# Minibinder variants against QueD

The target is 6-carboxytetrahydropterin synthase QueD from Chromatiaceae, an enzyme of queuosine biosynthesis. The binding site is an exposed strand with its neighboring helices and loops.

Target sequence: MTDKLFYFANATFHAARQLPNLPDGHPARRRHGHSFTARLRAQLPADWAQFAGAATGQLSAALTEQVAALNYCDLNEIMPLPNDAALAMWLRERLALPGLVQLGVDSTADQGAVVSERGEIELWRRWRFEAAHRCQTFRLGINADECTVMVLK

Starting minibinder: QDILKEALLEMVEEYFGDIDELELEYDPNELYVRLKDGKIIKVKIIRDEDDDDDNVFFRRIKIIEVD

Here is the predicted structure of the unmutated complex.
């Protein structure tokens, strides 16, 4: 019996959404679909499952049950602004898992959001490129001393 | 062309929706976002050098409520 034992689960669902908060012309303002992946990490109580292998399967089934409410849905009918963070928070509340460390929702392989047990939100994004393309894009970001984001008033 | 700045802007806008202004203060990795209802949110940009490699560029931002 070692120090920490983390359990992981994921489940997929397919759904449509619109994100009307995005700037005019952004394609995601229109109805679009994703194959989402929900992911979680938890420190389950010792008696939550019979043994560690059973815990993984039972955890996966619990997550799958909760994402079923979102599967084949128009997410805007379920919540007002169904971005990845909102989906992660929605699932966290419904799952109510003891020992949850974090729950994430990926809308693609390269972007998503994670919410902690305490409701702290992180957004993430990954860029994939060939080495030559990587140098061009990466140098522009690296050569800037500061990360500045500007939005129209 | 600042493709990284555009990507970070998209990440911020995806979550906040109703952004009025983003302002850099004393820490270049911490931004303040004014929502259109006047609420101010702090955003911390997390750069994890261990996640970057030859073919992948990865960034996270952490949302910190000021209120």

The binder's fourth strand pairs with the target strand from I121 to F129, and its first helix lies alongside. Structures and the effects of mutations are all computed, not measured. Each variant is built on and compared with the template, the best design so far.

## I3Q+K5Y+M11F

I3Q+K5Y+M11F comes out behind in the prediction and has no reliable pose. Of these helix residues, only M11 had steady contacts, with target L123, W124 and R125. Crowding there is plausible, but the mutations are not separated.

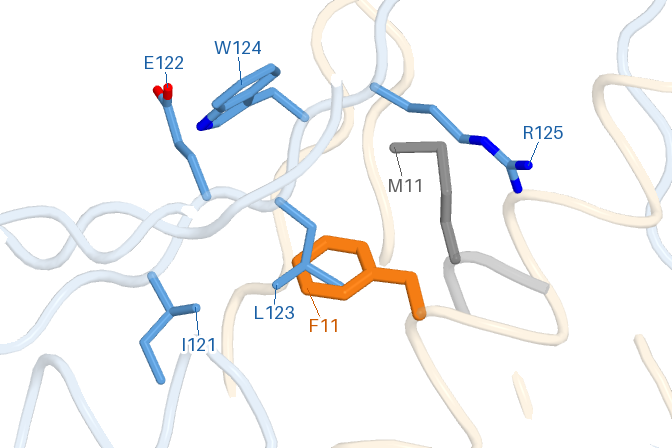
M11F overlaid on the earlier pose near target L123, W124 and R125, with the old side chain gray, the new one orange and target residues blue. The close-ups each come from a single predicted structure, whose polar contacts are dashed; the text goes by what most predictions agree on, which may be fewer bonds.

## Q1G+E14M

With Q1G+E14M, predicted affinity rises, and the variant becomes the template. Terminal position 1 stays off the target. In the helix, E14 made a backbone hydrogen bond to target N83 but sat near the like-charged D84; M14 rests against target L22 in a shifted pose. Trading repulsion for hydrophobic contact is a likely, though unisolated, cause.

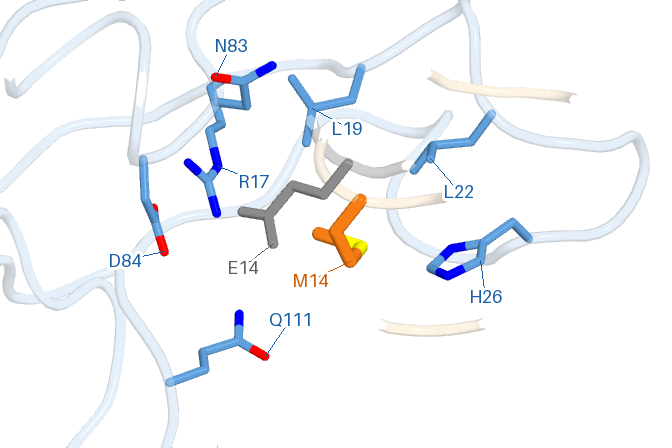
E14M with target L22, N83 and D84.

## R60M

Predicted affinity falls sharply with R60M, and the model cannot place the binder with confidence. On the pairing strand, R60 formed a salt bridge with target E122 and lay against W124. Methionine is long but uncharged, so the lost charge pair probably matters.

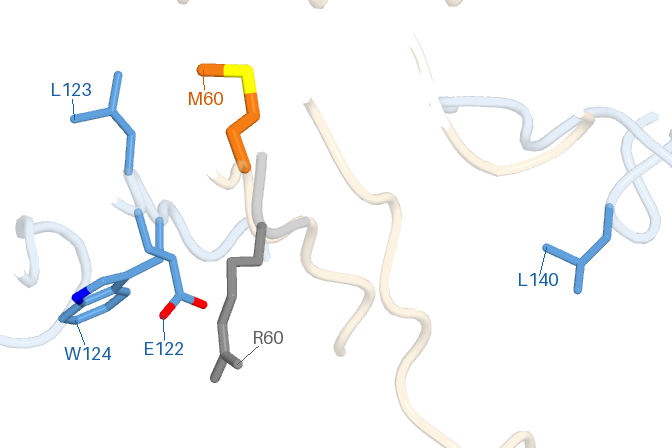
R60M with target E122 and W124.

## D18I

D18I comes out behind in the prediction, without a dependable pose. Loop residue D18 shared a backbone hydrogen bond with target N21 and touched P23. A branched, hydrophobic side chain may disfavor the loop shape that allows this.

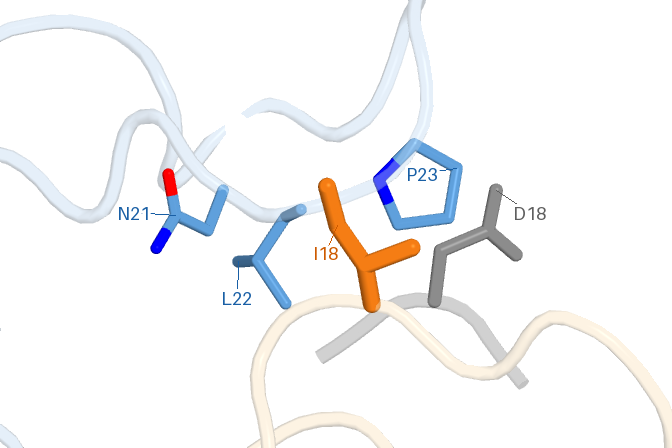
D18I with target N21, L22 and P23.

## G17H

G17H lowers predicted affinity and leaves the placement uncertain. G17 only grazed target N21 and L22, so the loop may need glycine's flexibility or small size.

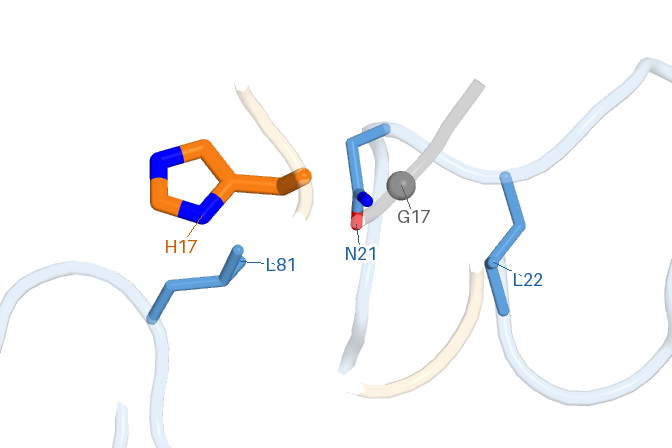
G17H with target N21 and L22.

## E13G

E13G falls behind the template in the prediction. Helix residue E13 lay against target P23, whereas glycine just brushes N21 and L22. The pose moves, and binder K62 loses its salt bridge with target E120. Both reduced packing and a weakened helix could contribute.

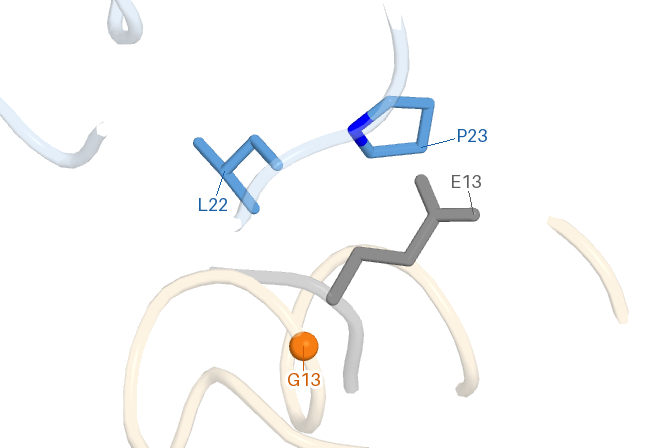
E13G with target L22 and P23.

## D18E

D18E comes out ahead in the prediction and is carried forward. The pose shifts, but glutamate keeps the charge, the backbone bond to target N21 and the contact with P23. These unchanged contacts do not explain the gain.

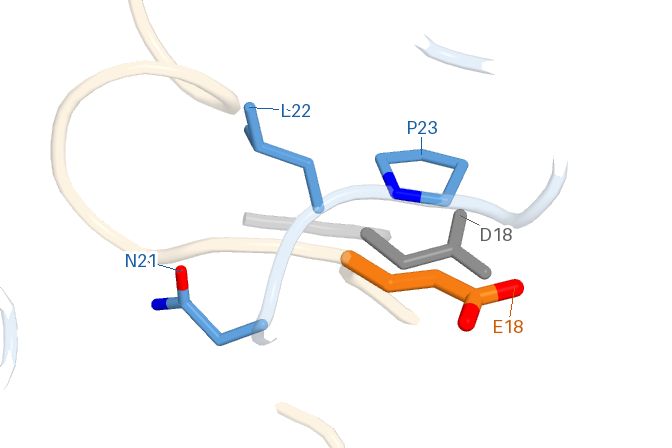
D18E with target N21 and P23.

## F16L+K62V

For F16L+K62V, predicted affinity drops steeply and no trustworthy pose emerges. Helix residue F16 made a backbone hydrogen bond to target N21, while strand residue K62 touched target E122 and formed a salt bridge with E120. Valine cannot pair with these acids, although F16L may share responsibility.

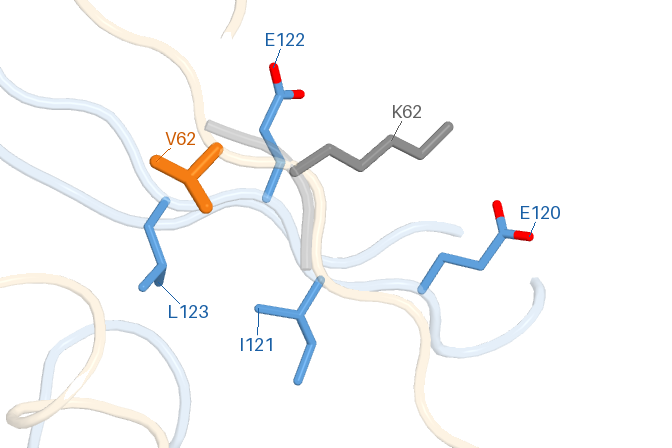
K62V with target E120 and E122.

## M11Y+E18K

M11Y+E18K lands far behind in the prediction, with its pose unresolved. Tyrosine puts a rigid ring where M11 fitted against target L123, W124, R125 and W127. Lysine reverses the loop's charge beside target N21 and P23. Either could be disruptive.

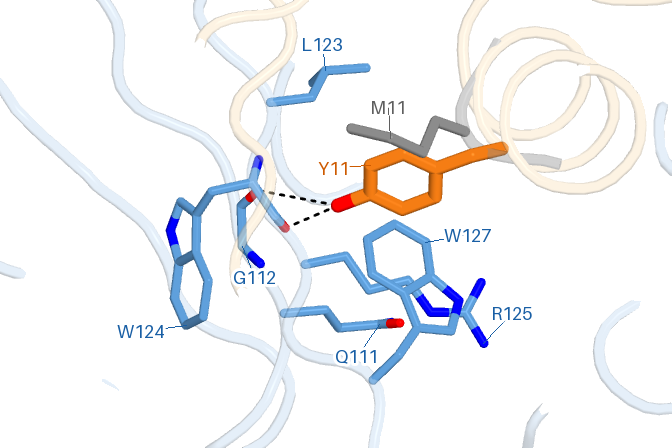
M11Y with target L123, W124, R125 and W127.

## I63V

I63V causes a large fall in predicted affinity, and the binder has no settled position. Strand residue I63 both touched target I121 and paired with its backbone. Valine is only one carbon smaller, which suggests that this end of the strand depends on close packing.

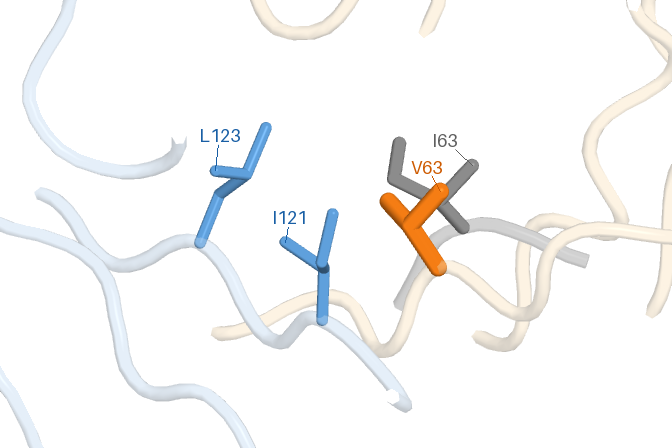
I63V with target I121 and L123.

## A7S

Predicted affinity rises with A7S, which joins the template. Both small helix residues sit against target W127. The pose shifts and binder F58 loses contact with target R126, leaving no evident reason for the improvement.

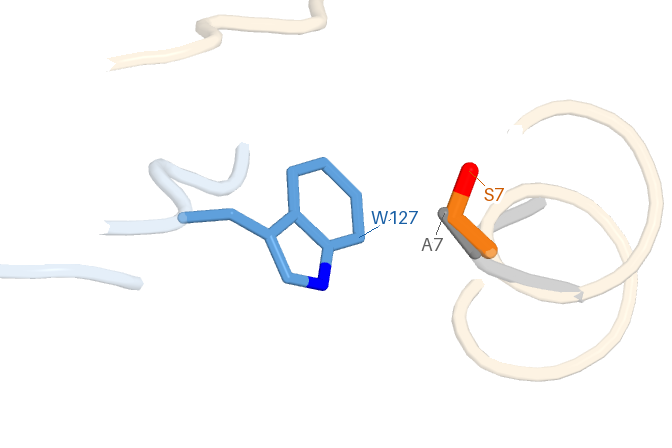
A7S with target W127.

## I46L+D50Y

I46L+D50Y comes out ahead in the prediction, and both third-strand mutations are kept. Position 46 still touches target E122. D50 had no steady contact, whereas Y50 meets target F138. This aromatic contact may outweigh those lost between binder Y15 and target N83 and between binder R59 and target W127, but I46L could also contribute.

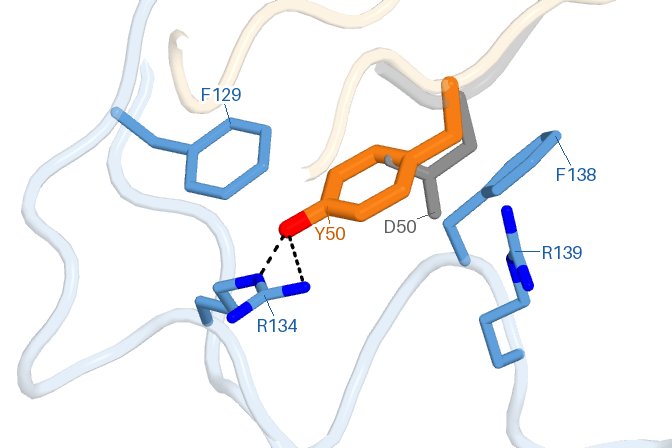
D50Y with target F129, R134 and F138, the old binder overlaid on the new pose.

## S7Q+R59L

S7Q+R59L leaves predicted affinity about level, so the template stands. Q7 still touches target W127. L59 adds contact with that ring and retains the backbone bond to target R125, which needs no particular side chain. Binder E10 gains a hydrogen bond to target W127 as binder N55 loses one to target R134, so the changes may cancel.

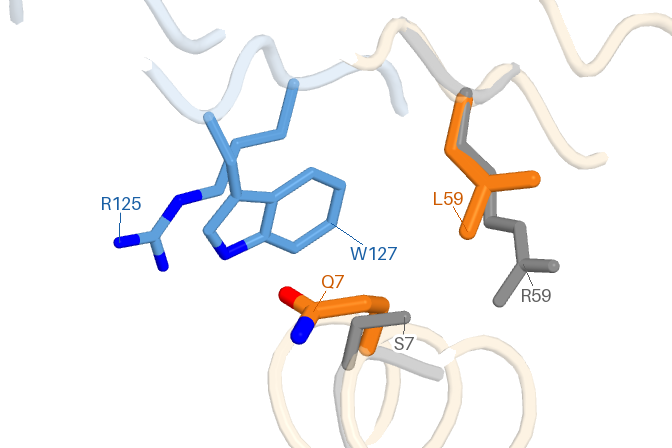
R59L and S7Q with target R125 and W127.

## M11F

On its own, M11F lowers predicted affinity. Phenylalanine keeps contact with target W124, R125 and W127 but loses L123. Despite gains elsewhere, binder M14 and Y15 part from target L22 and I121, respectively. Flexible methionine seems to fit better than a ring, consistent with both earlier aromatic variants here.

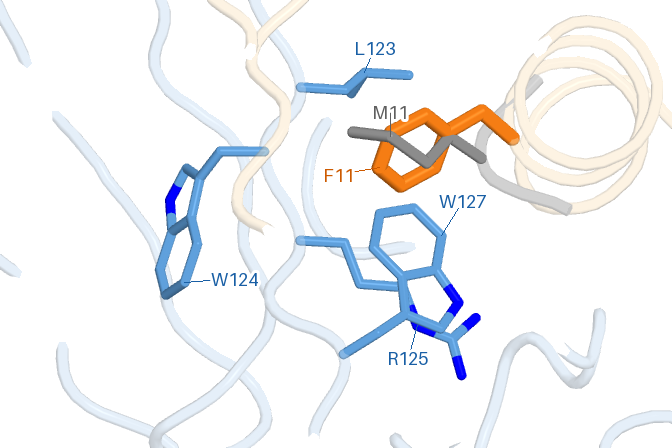
M11F with target L123, W124, R125 and W127.

## S7Q

S7Q alone is roughly even with the template in the prediction and is not kept. Glutamine lies against target W127 as serine did, and binder F57 gains contact with target F129. Position 7 appears to have room for a longer side chain.

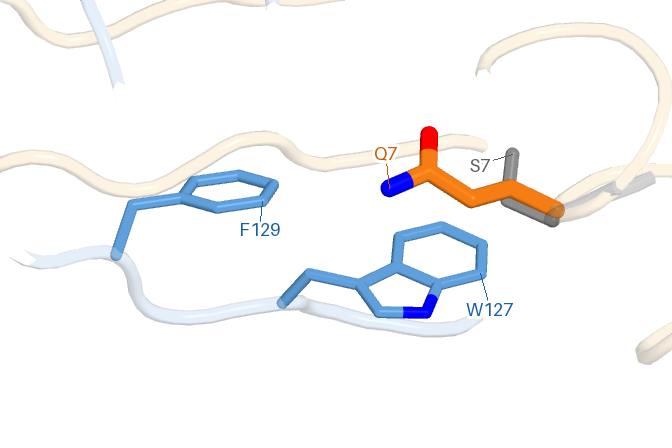
S7Q with target W127 and F129.

## L4G

With L4G, predicted affinity falls. Neither residue touches the target steadily, but the pose moves and binder N55 loses its hydrogen bond to target R134. The effect may be indirect, as glycine tends to destabilize helices.

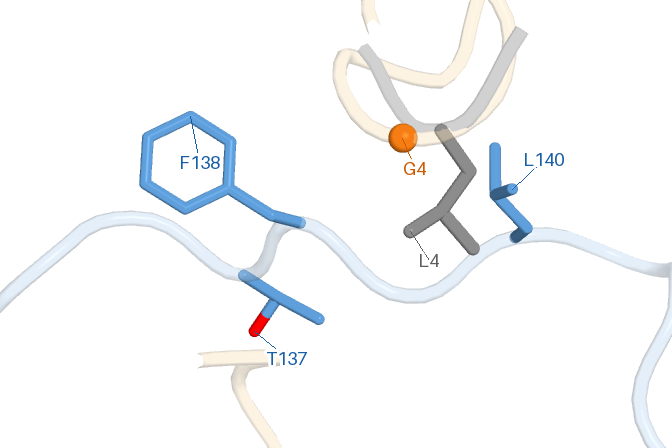
L4G with target T137, F138 and L140.

## S7Q+E10D+Y15N

S7Q+E10D+Y15N moves ahead in the prediction and becomes the template. Q7 adds a hydrogen bond to target R125. D10 keeps the salt bridge to that arginine and bonds to target H26. Y15 lay against target A85, I121 and L123; the smaller N15 gives up I121, retains the backbone bond to N83 and bonds to the backbone of D84 and A85. Asparagine's amide suits such exposed backbone groups.

In the shifted pose, binder L4 reaches target W127, and binder M14 reaches target L19 and A28, while binder F16 loses its bond to target N21. S7Q alone was neutral, which points to the other mutations or to the combination.

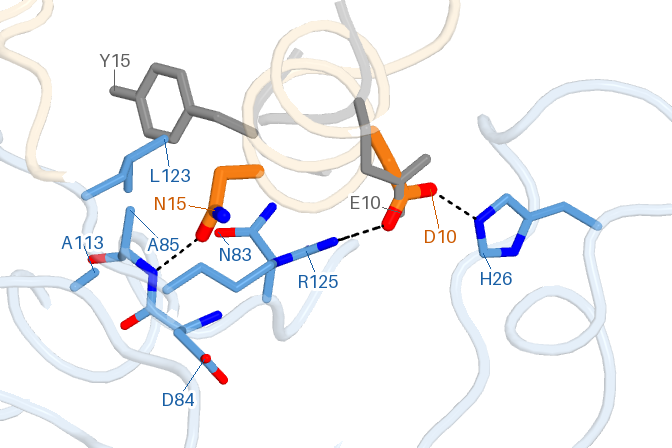
Y15N and E10D with target H26, N83, D84, A85 and R125.

## Y50D

The reversion Y50D comes out behind in the prediction. Y50 now only skims target F129 and R134, and aspartate makes no steady contact. As the pose shifts, binder D54 loses its backbone bond to target R128, and binder K62 its salt bridge with target E120. Tyrosine may therefore help position the binder.

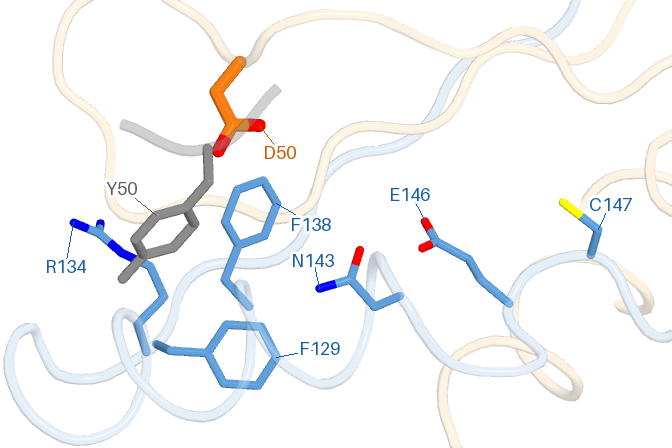
Y50D with target F129, R134 and F138.

## D2P+I3L

Predicted affinity is essentially unchanged by D2P+I3L, and the template is retained. Near the binder's N terminus, position 2 loses a faint contact with target T148, and position 3 trades packing against target F129 for a light touch on M150. Binder Y50 picks up target F129, perhaps offsetting losses such as the bond from binder Q7 to target R125.

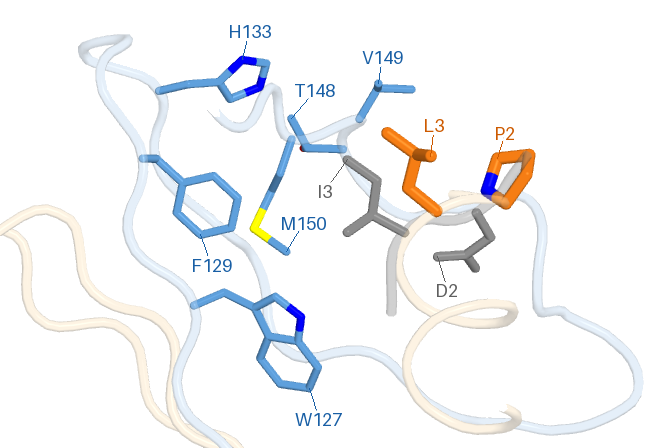
I3L and D2P with target F129, T148 and M150.

## What the target wants from a binder

The best design carries Q1G+A7Q+E10D+E14M+Y15N+D18E+I46L+D50Y. It comes out far ahead of the start in the prediction, with a confidently modelled interface.

Final sequence: GDILKEQLLDMVEMNFGEIDELELEYDPNELYVRLKDGKIIKVKILRDEYDDDDNVFFRRIKIIEVD

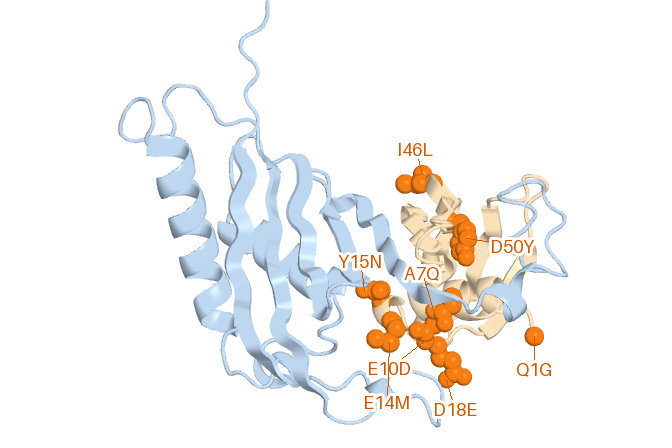
The final complex, with the target pale blue, the binder pale orange and side chains that differ from the start as orange spheres.

The predictions favor a binder strand that pairs through positions 55, 57, 59, 61 and 63 with the target backbone from F129 to I121. They favor positive side chains at binder 60 and 62, facing target E122 and E120, and isoleucine at 63, against target I121 and L123. Binder F57 and F58 cover target W127 and W124, and tyrosine is preferred to aspartate at binder 50.

On the binder helix, the favored design has leucine at 4 against target W127 and F129, flexible methionine at 11 against target L123 to R125, and another methionine at 14 beside target L19, L22 and A28. Polar Q7, D10 and N15 supply hydrogen bonds to target R125, H26 and the N83 to A85 backbone, though their benefit is seen only together. The following binder loop does best with glycine at 17 and glutamate at 18.

The predictions argue against aromatic rings at binder 11, glycine at 4 or 13, histidine at 17, isoleucine at 18, a shorter side chain at 63 and loss of the charge at 60. With less certainty, they also disfavor removing the charge at 62 or placing an acid near target D84.